The target is a bacterial HEAT repeat domain-containing protein.

Target sequence: MGPFRETWTKAEVEAVIARGDPAELLYVPLVVSLDPPGRVWAEQICLRLAGHPSPDVRGNALLGLGHLARIFRSLHRRRVQPAIEAGLQDRDPGVRGHASSAAEDVAWYLGWVLAGREHTRGRPVCPR

Starting nanobody, numbered sequentially along the chain: EVQLQASGGGLVQAGGSLRLSCAASRSISSFFLMGWYRQAPGKQRELVASIFDNGIKIYPDSVKGRFAISRDNAENTVYLQMNSLKPEDTAVYYCNTIDYRYRDFWGQGTQVTVSS

All structures and binding outcomes here come from computational prediction, not from measurement.

What happens when Ile58Glu is made in the binder's CDR2? The replacement is predicted to destabilize the complex severely. Ile58 rests against the target's Val31, whereas the glutamate variant cannot be docked reliably. A charge probably sits poorly on this hydrophobic patch. The starting design remains the template, the best design so far, on which each variant is built.

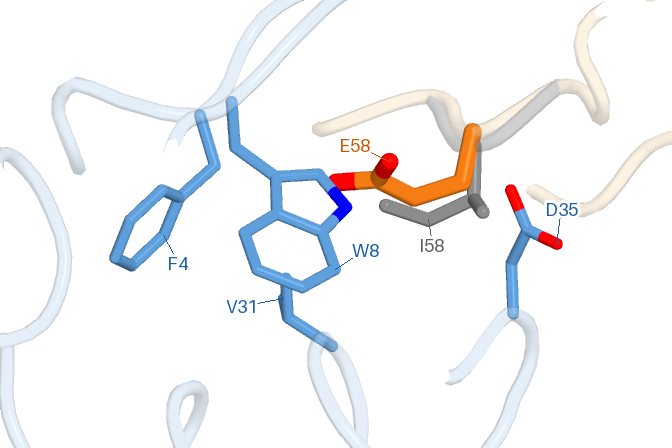
Ile58Glu overlaid on the earlier design's pose near target Phe4, Trp8, Val31 and Asp35, with the old side chain gray, the new one orange and target residues blue. Only one of the repeated predictions is pictured each time, with dashes for its possible hydrogen bonds; the text counts only contacts that most of the models share.

How does Tyr102Arg fare in CDR3? It is expected to help, and becomes the template. The tyrosine lies against the target's Gly94, Gly97 and His98, while the arginine instead makes a backbone hydrogen bond to His98. Binder Ile98 also reaches target Leu63, so the benefit may lie in how the whole loop settles.

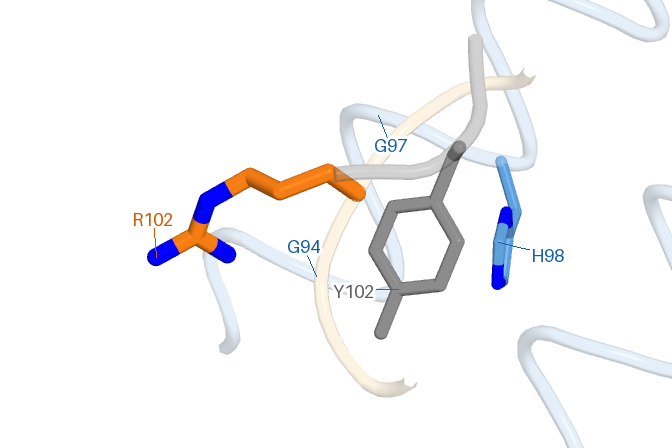
Tyr102Arg beside target Gly94, Gly97 and His98.

What about Tyr59Ile in CDR2? This replacement is predicted to stabilize the complex and is carried forward. Both side chains only graze the target's Asp35, so direct contacts do not explain the gain. Elsewhere, binder Asp104 acquires a hydrogen bond to target Ser101, and binder Ile58 loses touch with Val31.

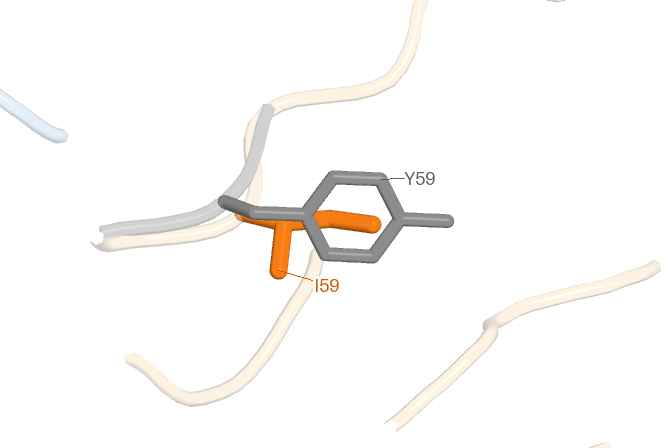
Tyr59Ile, with no target residue close enough to draw.

What does Asn54Thr do in the same loop? It is expected to hurt badly, and the template stands. Asn54 leans on the target's Tyr27, but with threonine no trustworthy pose emerges. Branching close to the backbone may disturb a turn that asparagine accommodates easily.

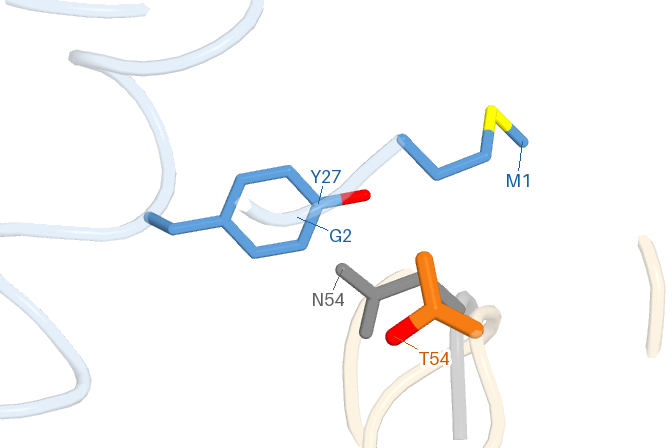
Asn54Thr near target Met1, Gly2 and Tyr27.

Suppose CDR3 receives Tyr100Lys and Arg103Tyr together? The pair is predicted to stabilize the complex, giving a new template. Tyr100 lies against target Leu26, while Lys100 finds no lasting partner. Arg103 touches target Gly97, hydrogen-bonds to Ser101 and forms a salt bridge with Glu104, whereas Tyr103 merely brushes His98 and Arg123.

These losses cannot account for the improvement, and neither replacement can be credited alone. Elsewhere, binder Ile58 regains Val31 and binder Pro60 meets Asp35, although binder Arg45 comes near the like-charged target Arg70.

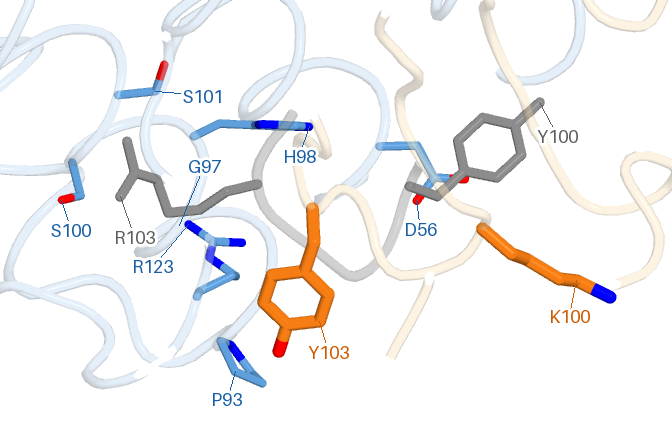
Arg103Tyr and Tyr100Lys among target residues including Asp56, Gly97, His98, Ser101 and Arg123.

What follows from Asp53Glu in CDR2? The variant is expected to hurt and is set aside. Asp53 hydrogen-bonds to the target's Tyr27, which glutamate hardly reaches, and binder Ile58 slips off Val31. Since the charge is unchanged, the extra methylene probably misplaces the carboxylate.

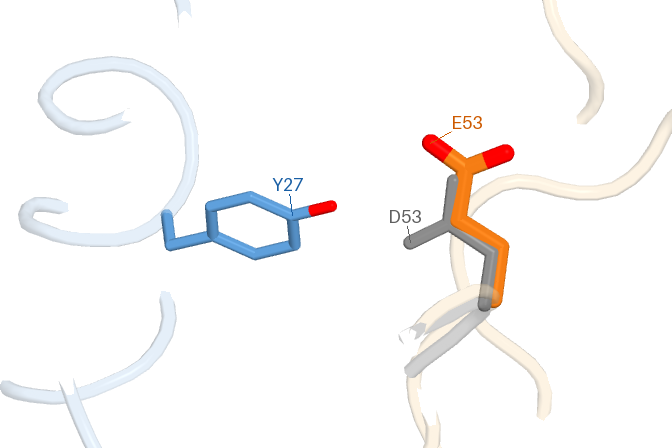
Asp53Glu beside target Tyr27.

How do Ile56Leu in CDR2 and Tyr103Arg in CDR3 perform together? They are expected to help, and both enter the template. Binder position 56 trades contact with the target's Phe4 and Tyr27 for Phe4 and Arg5. Where Tyr103 only skims the surface, the returning arginine lies along target Gly97 and Ser101 and restores the salt bridge to Glu104.

Binder Ile98 also meets Leu30, binder Asp99 makes a backbone hydrogen bond to target His98, and binder Lys100 reaches target Asp56. The salt bridge is a plausible contributor, but the two replacements are not tested separately.

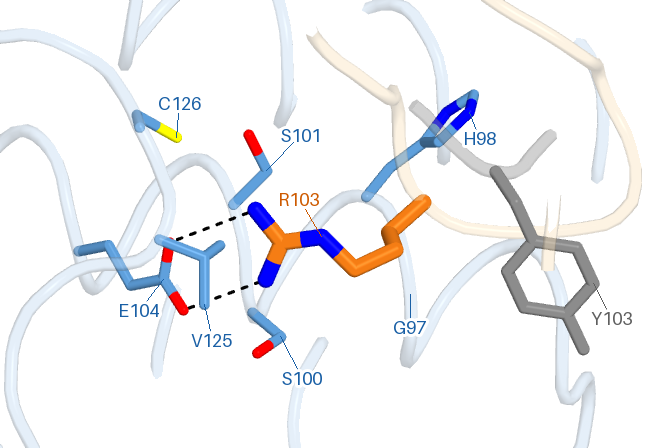
Tyr103Arg near target Gly97, His98, Ser101 and Glu104.

What if Asp53Ser is combined with Arg103Gly? A large destabilization of the complex is predicted, so neither is kept. Ser53 loses the hydrogen bond to target Tyr27. Gly103 makes a backbone hydrogen bond to target His98 but gives up arginine's packing and salt bridge, and binder Asp99 loses its own bond to His98. Two polar anchors disappear at once, and either could be responsible.

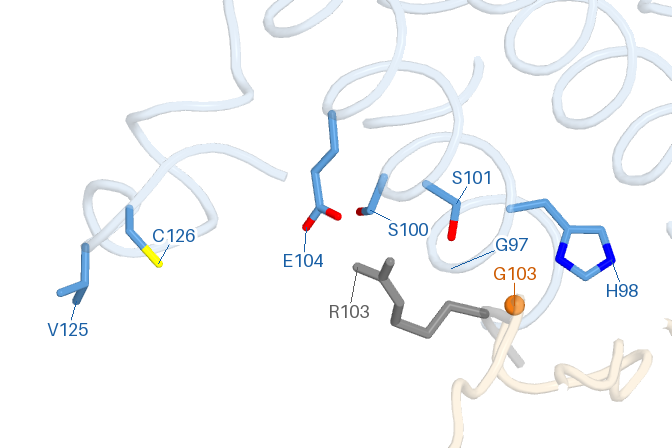
Arg103Gly near target Gly97, His98, Ser101 and Glu104.

Where does Arg101Leu in CDR3 lead? It is expected to hurt and is dropped. Arginine only grazes the target's Pro93 and Gly94, and leucine only its Asp56 and Gly94. However, binder Ile98 loses Leu30, and binder Arg103 and Asp104 both lose target Ser101, though Leu56 gains target Glu6. The arginine may therefore support the loop's arrangement indirectly.

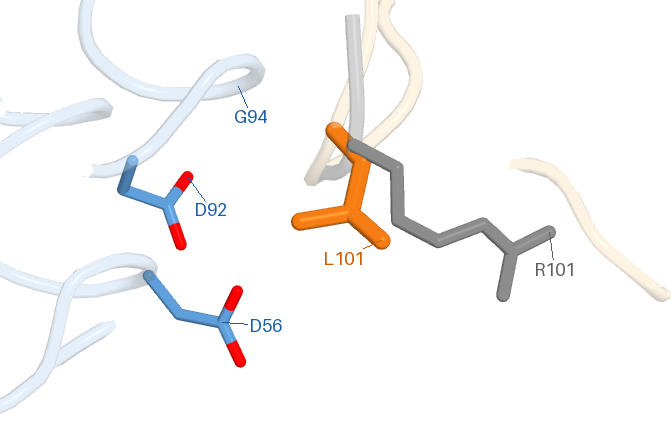
Arg101Leu near target Asp56, Asp92 and Gly94.

What comes of Ile58Met in CDR2? Predicted stability is essentially unchanged, and the template keeps isoleucine. Ile58 now sits against target Leu34. Methionine covers both Val31 and Leu34, but binder Phe52 loses Leu34. Together with the glutamate variant, this suggests that hydrophobic character matters more here than exact shape.

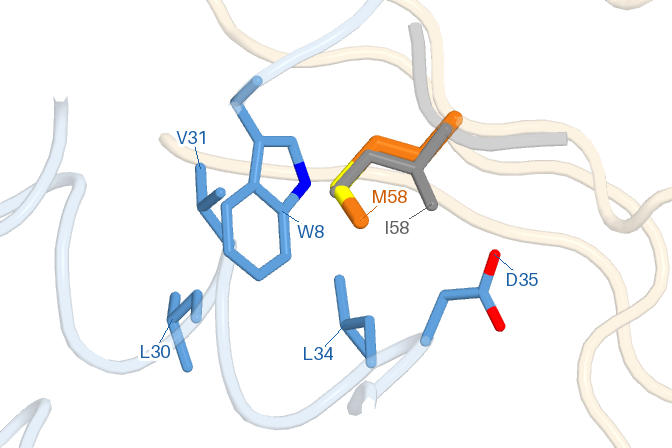
Ile58Met near target Trp8, Leu30, Val31, Leu34 and Asp35.

And Asp99Glu in CDR3? It is expected neither to help nor to hurt appreciably, and is not adopted. Both residues bond to target His98 through their backbone, which may explain why side-chain length matters little. Binder Leu56 picks up target Glu6, while binder Lys100 loses its salt bridge to target Asp56.

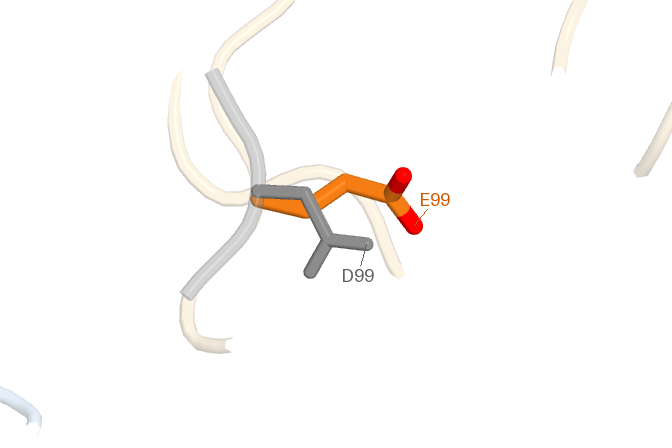
Asp99Glu, with no target residue close enough to draw.

What is the effect of pairing Ile59Tyr with Arg103Asn? The combination is predicted to destabilize the complex, leaving the template as it is. Ile59 has no steady partner, and tyrosine just brushes target Asp35. Asn103 keeps target Gly97 and hydrogen-bonds to the backbone of His98, but lacks the Ser101 contact and the Glu104 salt bridge.

Binder Ile98, Asp99 and Lys100 also lose contacts. Since the variant both undoes an earlier gain at position 59 and removes a charge pair, the cause cannot be pinned on one replacement.

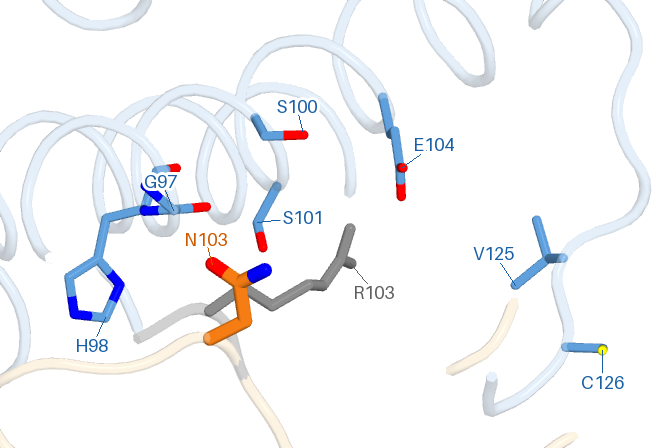
Arg103Asn near target Gly97, His98, Ser101 and Glu104.

How does the complex respond to Ser50Arg in CDR2? The replacement is expected to hurt greatly and is discarded. Ser50 lies just within reach of the target's Leu34, and the arginine variant yields no dependable pose. A long, charged side chain probably crowds this hydrophobic part of the interface.

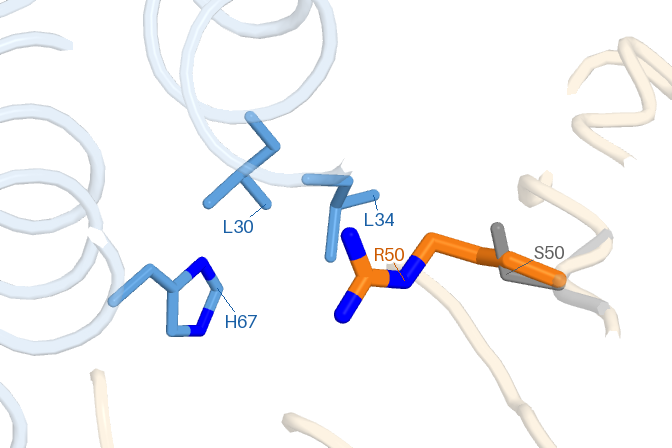
Ser50Arg overlaid on the earlier design's pose near target Leu30, Leu34 and His67.

What does Arg102Asn bring to CDR3? Little change in stability is predicted, so arginine stays. The backbone hydrogen bond to target His98 survives, although binder Arg45 and Tyr94 lose contacts with Pro127, and binder Arg103 loses target Ser101. The earlier benefit of replacing Tyr102 thus seems not to require a positive charge.

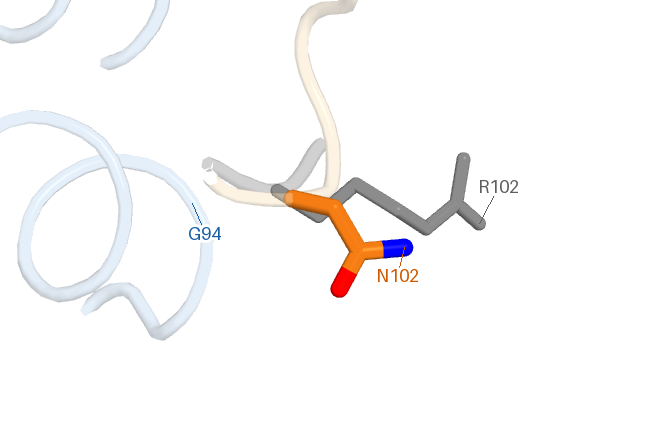
Arg102Asn beside target Gly94.

What happens with Ser50Asn and Leu56Ile together in CDR2? They are predicted to destabilize the complex strongly, and the template is retained. Asn50 presses against target Leu34, which serine hardly touches. Ile56 keeps target Phe4 but loses Arg5, and binder Arg103 loses target Ser101. Crowding at position 50 would fit the Ser50Arg result, though the isoleucine may share the blame.

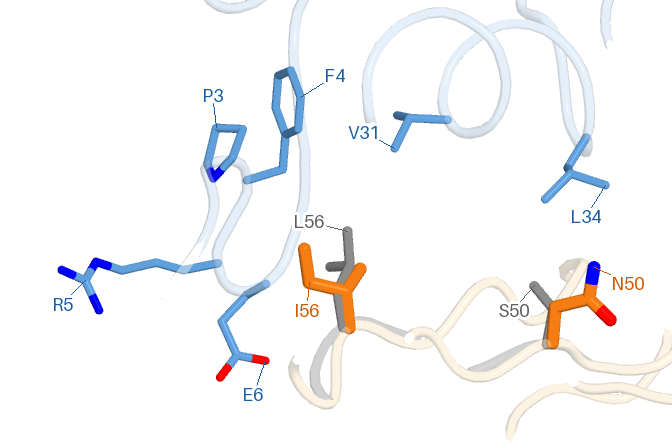
Leu56Ile and Ser50Asn near target residues including Phe4, Arg5, Val31 and Leu34.

What does Phe32Tyr do in CDR1? It is expected to hurt severely and is not carried forward. Phenylalanine nestles against the target's Leu26, Tyr27 and Leu30. Tyrosine keeps both leucines but exchanges Tyr27 for target Asn60. Binder Lys100 loses its packing and salt bridge with target Asp56, and binder Arg103 loses target Ser101. The added hydroxyl may shift the ring and disturb neighboring CDR3.

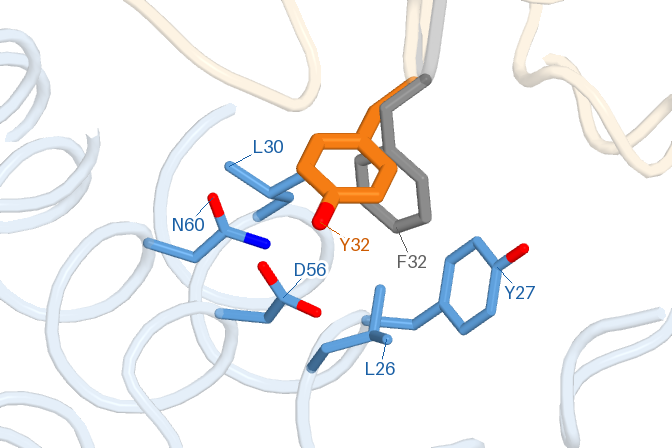
Phe32Tyr among target Leu26, Tyr27, Leu30, Asp56 and Asn60.

The best design overall is the template produced by Ile56Leu and Tyr103Arg. It differs from the start by Ile56Leu, Tyr59Ile, Tyr100Lys and Tyr102Arg, and is predicted to form a far more stable complex, with a confidently modelled interface.

Final sequence: EVQLQASGGGLVQAGGSLRLSCAASRSISSFFLMGWYRQAPGKQRELVASIFDNGLKIIPDSVKGRFAISRDNAENTVYLQMNSLKPEDTAVYYCNTIDKRRRDFWGQGTQVTVSS

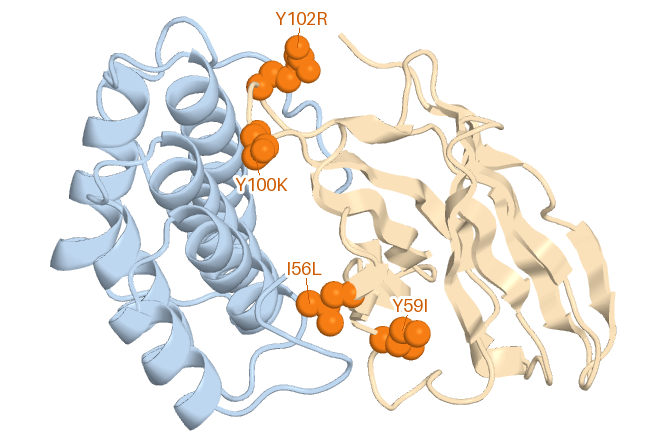
The whole final complex, with the target pale blue, the binder pale orange and side chains that differ from the start as orange spheres.

What, then, does this target want from a binder? The predictions favor nonpolar cover for its Leu26, Tyr27, Leu30, Val31 and Leu34, supplied by binder Phe32, Leu33, Leu47, Phe52, Ile98 and either isoleucine or methionine at 58. They favor Asp53 and Asn54 beside target Tyr27 and a small serine at 50. The best design also places Leu56 against target Phe4 and Arg5, and has isoleucine rather than tyrosine at 59.

In CDR3, the predictions favor a polar network. Binder Lys100 and Arg103 pair with target Asp56 and Glu104, binder Asp104 bonds to target Ser101, and the backbone at 99 and 102 holds target His98. Position 99 accepts either acidic residue, 102 accepts arginine or asparagine, and 101 prefers arginine to leucine. Framework residues, untested here, add contacts with target Arg70, Arg73, Cys126 and Pro127.

The predictions disfavor an acidic residue at binder position 58, bulk at 50, a longer side chain at 53, threonine at 54 and a hydroxyl on the ring at 32.